# Fitting a minibinder to the UPF0235 protein DRN01_01030

The surface covered by the binder was a patch of strands and loops, rich in lysine and arginine, with a tryptophan in one loop. It belonged to the UPF0235 protein DRN01_01030 from Thermoplasmata, and the binder was a two-helix chain of 69 residues.

Target sequence: MTNVDDSIGESMEGVTLKIHVSTNSKKNLFPAGYDEWRKSIEIHVTQPPQDNKANKEIIQIISNFFNTKTENVKIISGKSSREKRIMVLSMSKKEVIDKLRGAFDELQ

Starting binder: NQQQRLEDLLDLLDDAQNFPREGEYFLQGLSAAIKSGSPELFEKAREARQEWIEAGERVVARARSIAAQ

A model of the two together, with the target as the first chain:
Amino acid sequence: MTNVDDSIGESMEGVTLKIHVSTNSKKNLFPAGYDEWRKSIEIHVTQPPQDNKANKEIIQIISNFFNTKTENVKIISGKSSREKRIMVLSMSKKEVIDKLRGAFDELQ
Amino acid sequence: NQQQRLEDLLDLLDDAQNFPREGEYFLQGLSAAIKSGSPELFEKAREARQEWIEAGERVVARARSIAAQ
């Protein structure tokens, strides 16, 4: 998982993440893997893609993972797409990378 | 109303920005699949193609909906 850095950008108030979403999954999982092709972190959500349900679940899953409030997690592009860019406010790139790498190590 | 029209245009802009990005993923993935001959990479390229088609369809559908107002 040495390439996760390619999915992470810095901003003035936090970091951005590139994610790729699988809906209608059996359970929620983040991170669910890393897509080297898309340079995106995989996320599995149980909700269907319609009516903004998956987007709300994505925000909740990611905010829980980073132990932050839902107000600090925003979808900044790809609202209707499986490929999304997420802003996580008030975190440094180092904090985000460390936590993601820890989680990827537990996956294998 | 005017607020709804702005939101629709912003959604169209987001869709329009994502459409070419999905195309790039497909083309890169297809190239890798052809070079490797890997059945797994061809299946992944096929999935990316479907996401590209869906992205294009969203752009057209939204643009037509706004134009009909």
């Amino acid at each position: 998982m040495t390439n996760v850095d390619d999915s992470i950008g810095e901003s003035m108030e936090g970091v951005t993440l590139k994610i790729h979403v699988s809906t209608n999954s059996k359970k929620n999982l983040f991170p669910a893997g890393y897509d080297e092709w898309r340079k995106s972190i995989e996320i599995h959500v149980t909700q269907p893609p319609q009516d903004n349900k998956a987007n709300k679940e994505i925000i909740q899953i990611i905010s829980n993972f980073f132990n932050t409030k839902t107000e600090n997690v925003k979808i900044i592009s790809g609202k209707s797409s499986r490929e999304k860019r997420i802003m996580v406010l008030s975190m440094s790139k180092k904090e985000v990378i460390d936590k993601l790498r820890g989680a990827f190590d537990e996956l294998q | 109303n005017q607020q709804q029209r702005l939101e629709d245009l912003l959604d169209l802009l987001d869709d329009a920005q994502n459409f070419p990005r999905e195309g790039e993923y497909f083309l890169q993935g297809l190239s890798a699949a052809i070079k490797s001959g890997s059945p797994e990479l061809f299946e992944k390229a096929r999935e990316a193609r479907q996401e590209w088609i869906e992205a294009g369809e969203r752009v057209v559908a939204r643009a037509r909906s706004i134009a009909a107002q």

All structures and changes in binding described here came from computation, not measurement.

On the binder's first helix, D11 and D14 met the target's S77 to K79, while E22 and Y25 lay against target R38. On the second, K44 and A45 rested on target W37, E51 and E54 paired with target arginines, and R58 reached target S80. Each variant was built on the running best, initially this design. Substituted positions always belong to the binder.

## 1. Positions 22 and 54

The substitutions were E to Q at position 22 and E to N at position 54, where the glutamates had formed salt bridges with target R38 and R82, respectively. In silico, affinity declined relative to the running best.

Q22 hydrogen-bonded to target E83, and N54 held no lasting contact. New links, from binder N18 to target S81 and binder R21 to target E83, apparently did not repay two lost charge pairs.

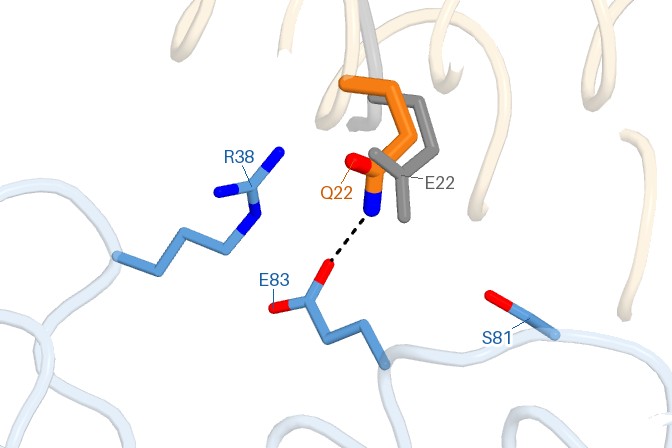
E22Q near target R38, S81 and E83, with the old side chain gray, the new one orange and target residues blue. Throughout, dashed lines are the polar contacts of just the one model drawn; only those that persist from model to model count as bonds in the text.

## 2. Positions 18, 22, 54 and 62

This variant combined N to S at position 18, E to L at 22, E to K at 54 and R to Q at 62. Beside the two glutamates' salt bridges, N18 had grazed target G78, S81 and E83, and R62 had grazed S80. Binding was predicted to be far looser.

No reliable placement emerged. Lysine facing target R82 might have been repelled, but its effect was not isolated.

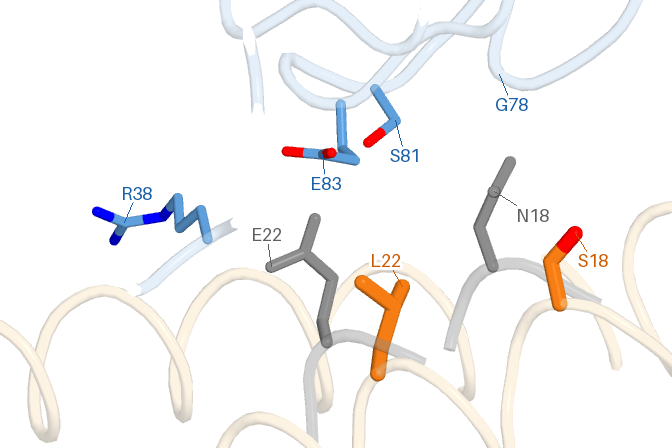
E22L and N18S with target R38, G78, S81 and E83.

## 3. Position 51

E to H at position 51 replaced a glutamate that had hydrogen-bonded to target H20, packed against H20 and R82, and formed salt bridges with R38 and R82. The binder was expected to bind less tightly.

Its position on the target became uncertain. Histidine, lacking a negative charge, presumably could not engage the two arginines as glutamate had.

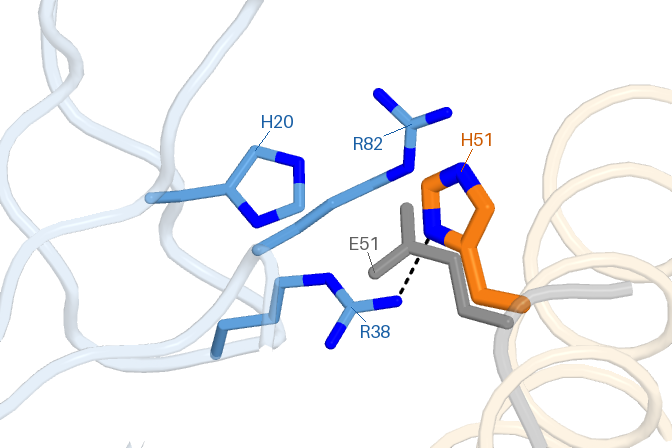
E51H among target H20, R38 and R82.

## 4. Positions 51 and 58

E to Y at position 51 came with R to M at 58. E51 had linked target H20, R38 and R82; R58 had hydrogen-bonded to the S80 backbone and rested against S80 and S81. Modelled affinity was lower than the running best's.

The complex could not be placed with confidence. Losing either the carboxylate or arginine's hydrogen-bond donors could have contributed.

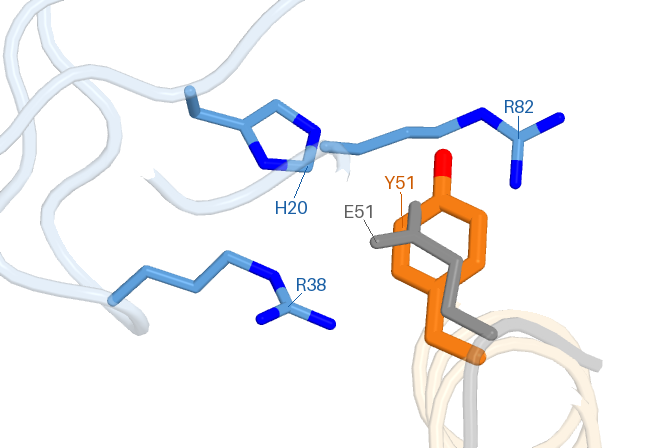
E51Y beside target H20, R38 and R82.

## 5. Positions 22 and 25

Next came E to G at position 22 and Y to F at 25. E22 had paired with target R38. Y25 had hydrogen-bonded to K18 and E83, made a backbone hydrogen bond with W37, and packed against R38 and E83. The prediction was a regression from the running best.

No dependable geometry resulted. Phenylalanine kept a large ring without its polar tip, and glycine can loosen a helix, so either might have been responsible.

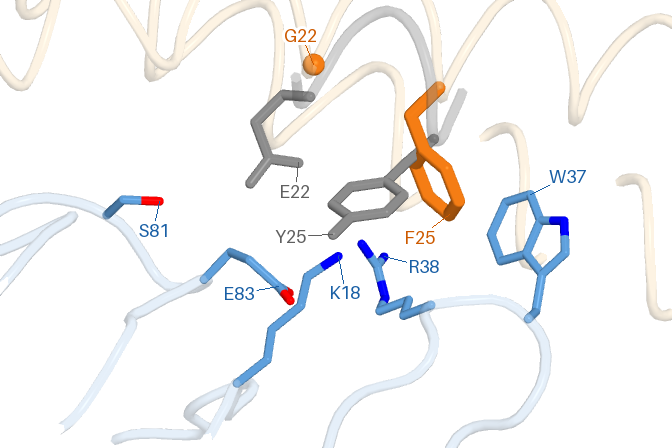
Y25F and E22G with target K18, W37, R38, S81 and E83.

## 6. Positions 28 and 41

Q to I at position 28 and L to I at 41 altered two residues that had only brushed target W37. Predicted affinity was essentially unaltered.

Both isoleucines packed against the tryptophan, yet this extra nonpolar contact brought no evident gain, and neither was kept.

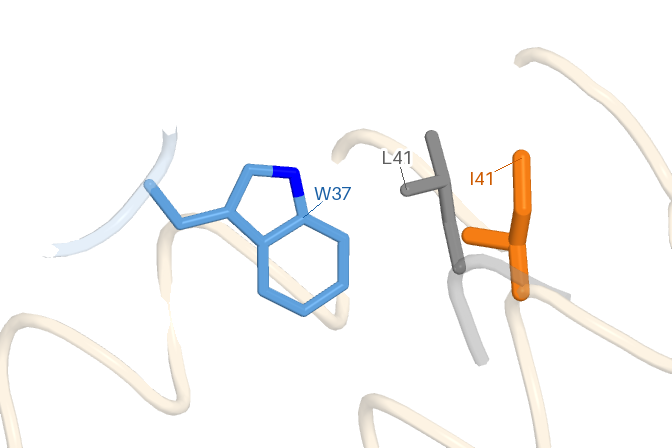
L41I next to target W37.

## 7. Position 21

R to Q at position 21 changed a residue with no persistent target contact. In silico, affinity was on par with the running best.

Q21 also stayed unengaged, which probably explained the indifference. Binder E22 now lay near the like-charged target E83, without an apparent net cost.

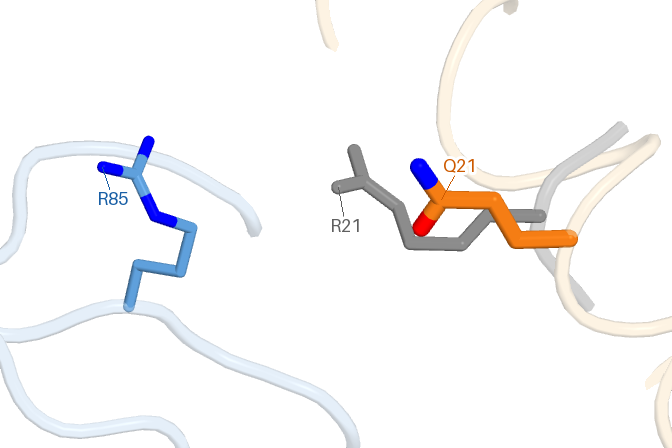
R21Q near target R85.

## 8. Position 17

Q to N at position 17 shortened a side chain that had no regular partner on the target. Predicted binding was practically indistinguishable from the running best.

Asparagine found no partner either, so there was presumably little to gain or lose.

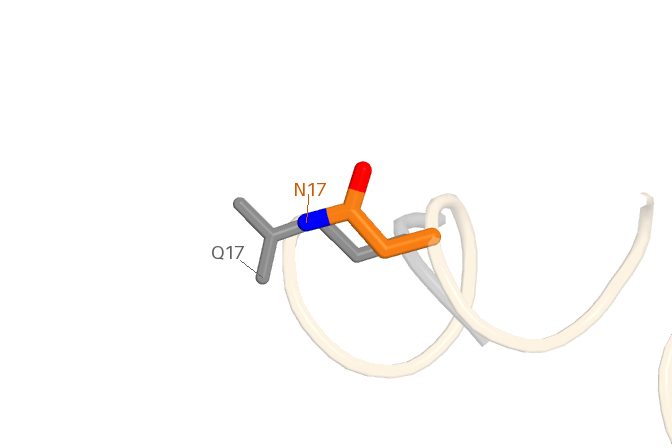
Q17N, with no target residue close enough to draw.

## 9. Position 22

E to R at position 22 reversed the charge that had paired with target R38. The binder was expected to bind much less tightly.

No trustworthy arrangement was found. The likely reason was that a long, positive side chain now faced another arginine, turning attraction into repulsion.

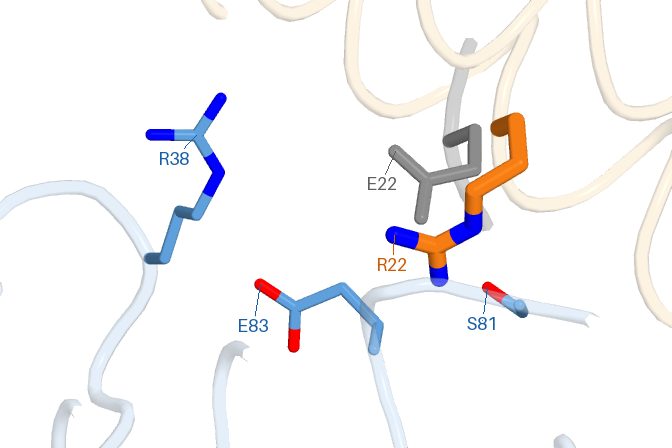
E22R with target R38, S81 and E83.

## 10. Position 25

Y to T at position 25 removed the ring that had lain against target R38 and E83, along with the hydroxyl available to K18 and E83. Computed affinity was higher, and this variant became the running best.

T25 packed against target W37, and binder E22 gained a hydrogen bond to S81. The salt bridges from D11 to target K79 and E22 to target R38 disappeared. The contacts alone did not explain the gain; perhaps a smaller residue let the helix settle more comfortably.

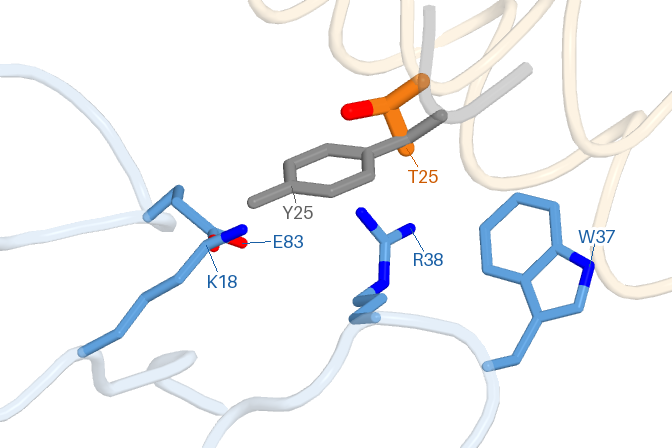
Y25T with target K18, W37, R38 and E83.

## 11. Positions 21, 47, 58 and 62

The substitutions were R to H at position 21, E to D at 47, R to D at 58 and R to Y at 62. R21 had sat near the like-charged target R85, E47 had skimmed H20 and R38, and R58 and R62 had hydrogen-bonded to S80. The prediction was a large regression.

The binding geometry was unresolved. Removing both arginines that held target S80 was one plausible cause among several.

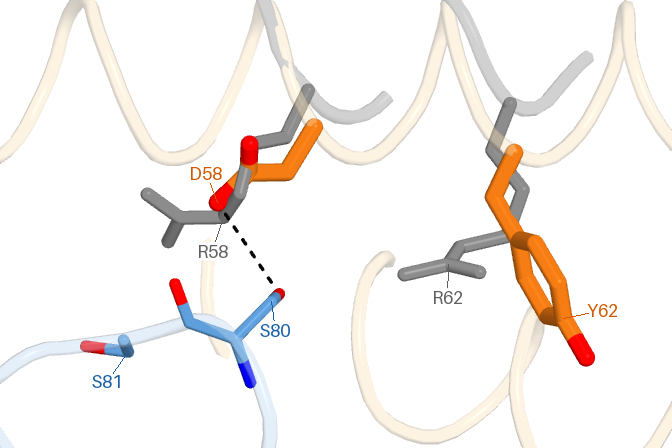
R58D and R62Y beside target S80 and S81.

## 12. Positions 51 and 62

E to A at position 51 accompanied R to N at 62. E51 had contacted target H20, R38 and R82, and R62 had hydrogen-bonded to S80. Predicted affinity was severely compromised.

The binder had no convincing placement. Alanine could supply neither a salt bridge nor a side-chain hydrogen bond, fitting the earlier losses at 51, although N62 might have shared the blame.

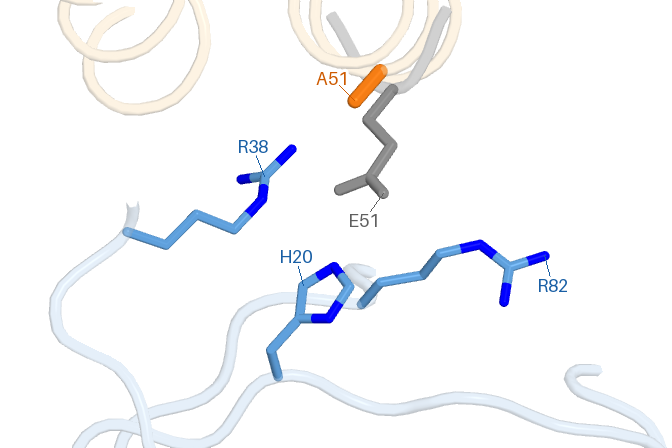
E51A with target H20, R38 and R82.

## 13. Positions 21, 29, 54 and 58

This variant carried R to K at position 21, G to N at 29, E to L at 54 and R to L at 58. The old residues had, respectively, neighboured target R85, brushed W37, paired with R82 and gripped S80. In silico, affinity declined sharply.

The complex was again poorly defined. Leucines probably suited the polar S80 to R82 stretch badly, but no single substitution could be blamed.

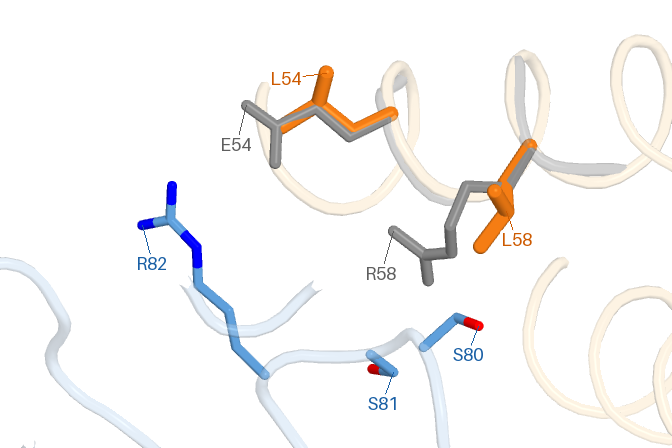
R58L and E54L near target S80, S81 and R82, with the variant laid onto the earlier design's pose.

## 14. Positions 30 and 31

L to I at position 30 and S to P at 31 changed two residues without sustained target contacts. Binding was predicted to be tighter, and both were carried forward.

I30 packed against target W37, while P31 stayed clear of the target. Binder T25 gained a backbone hydrogen bond with W37 and packing against R38, and E22 recovered its R38 salt bridge. Proline might have reshaped the helix near the tryptophan, though the two substitutions were never separated.

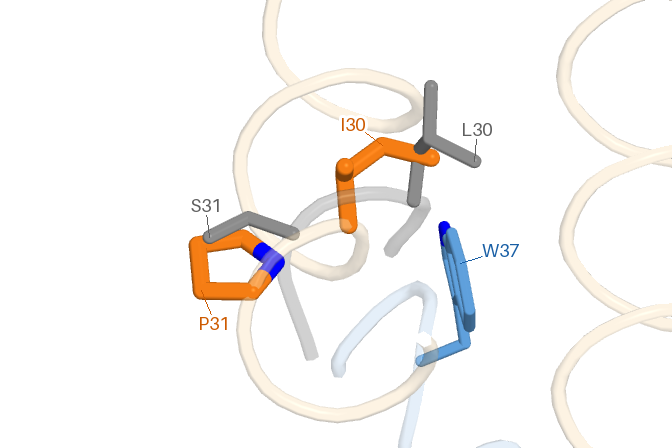
L30I and S31P near target W37, with the old binder laid onto the new pose.

## 15. Position 19

F to Y at position 19 added a hydroxyl to a ring with no stable target contact. The binder was expected to bind about as tightly.

Y19 likewise stayed out of the interface, presumably leaving the hydroxyl nothing to engage.

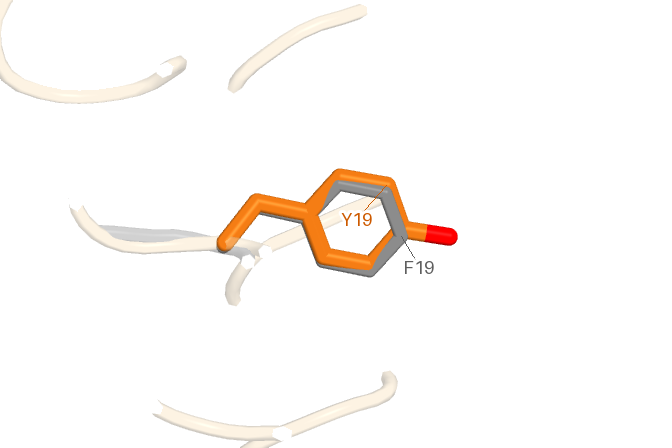
F19Y, with no target residue near enough to show.

## 16. Position 45

A to F at position 45 enlarged a residue that had packed against target W37. Modelled affinity was much lower.

F45 still touched W37, but binder I30 lost that contact and E51 lost its salt bridge with target R82. Binder K44 gained packing against target D35, and E47 paired with R38. The bulky ring probably forced a less favorable fit.

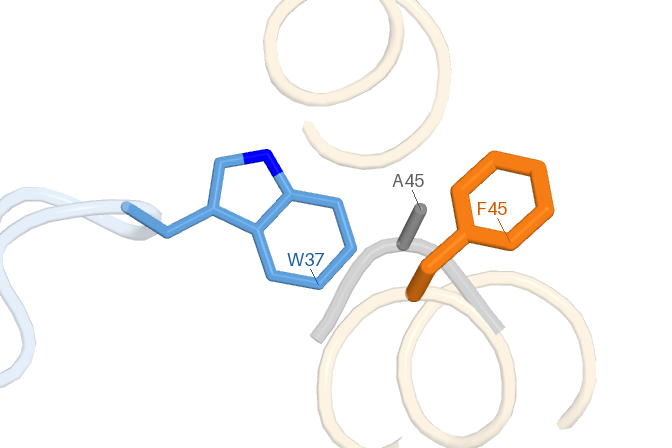
A45F against target W37.

## 17. Position 29

G to L at position 29 added a side chain where glycine had just grazed target W37. The prediction was a step back from the running best.

Binder L29 and A32 packed against W37, but I30's packing, T25's backbone hydrogen bond and E22's salt bridge were lost. Leucine seemingly displaced more useful contacts than it supplied.

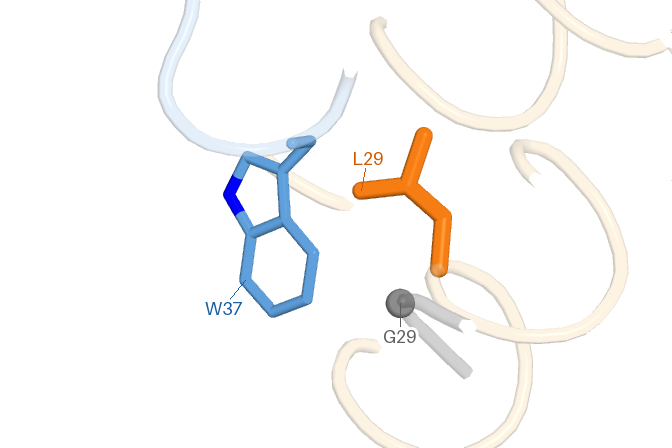
G29L beside target W37.

## 18. Positions 14, 18, 44 and 48

The substitutions were D to S at position 14, N to D at 18, K to H at 44 and A to I at 48. D14 had touched target S77 and bonded to the G78 and K79 backbone, and N18 had hydrogen-bonded to S81. K44 had paired with D35 and, like A48, rested on W37. Predicted affinity improved, and all four were kept.

S14 only brushed target K79, while D18 hydrogen-bonded to the G78 backbone. H44 hydrogen-bonded to D35 and packed against D35 and W37, and I48 spanned W37 and R38. Binder T25 and F26 gained hydrogen bonds to target E83 and W37, respectively, while E22 lost its salt bridge and R62 its bond to S80. Fuller enclosure of the tryptophan plausibly helped, but credit belonged to the set.

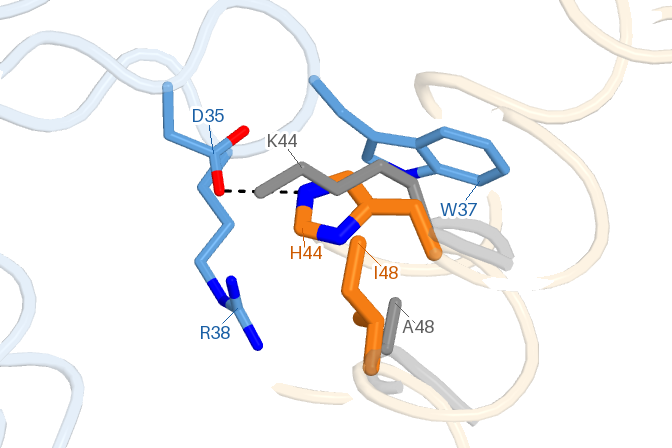
K44H and A48I with target D35, W37 and R38.

## 19. Position 45

A to L at position 45 replaced the methyl group resting on target W37. In silico, affinity fell far below the running best.

L45 made no lasting contact, and binder T25, F26 and Q28 lost their backbone-mediated hydrogen bonds with W37. As with phenylalanine, the space seemed too tight for a large side chain.

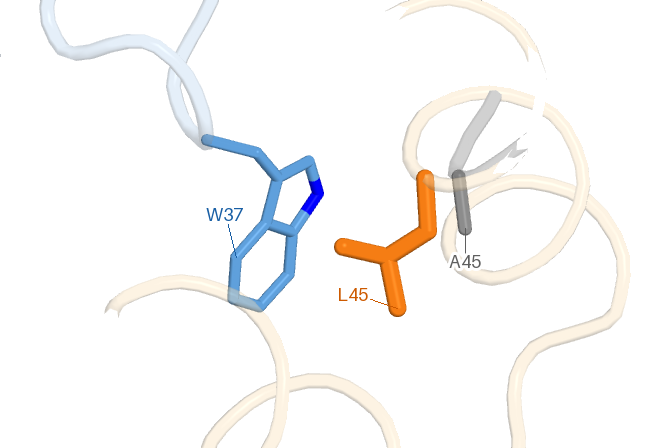
A45L near target W37.

## What this target wants from a binder

The best design was variant 18, carrying D14S, N18D, Y25T, L30I, S31P, K44H and A48I. Its modelled interface was confident, and its predicted binding was far better than the starting design's.

Final binder: NQQQRLEDLLDLLSDAQDFPREGETFLQGIPAAIKSGSPELFEHAREIRQEWIEAGERVVARARSIAAQ

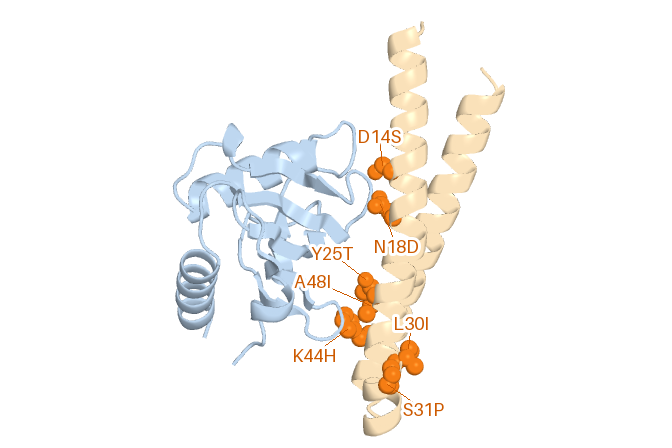
The final complex, with the target pale blue, the binder pale orange and side chains differing from the start as orange spheres.

The predictions favored a close enclosure of target W37, with packing from binder I30, A33, L41, H44, A45 and I48 and backbone-mediated hydrogen bonds from positions 25, 26 and 28. Size mattered: threonine outdid tyrosine at 25, glycine outdid leucine at 29, and alanine far outdid both larger residues at 45.

Around that core, they favored glutamate at 51, facing target H20, R38 and R82. Arginine at 58 for target S80, histidine at 44 for D35 and aspartate at 18 for G78 also fitted, although none was tested alone. The things to avoid were arginine at 22, loss of the acid at 51, and extra bulk at 29 or 45.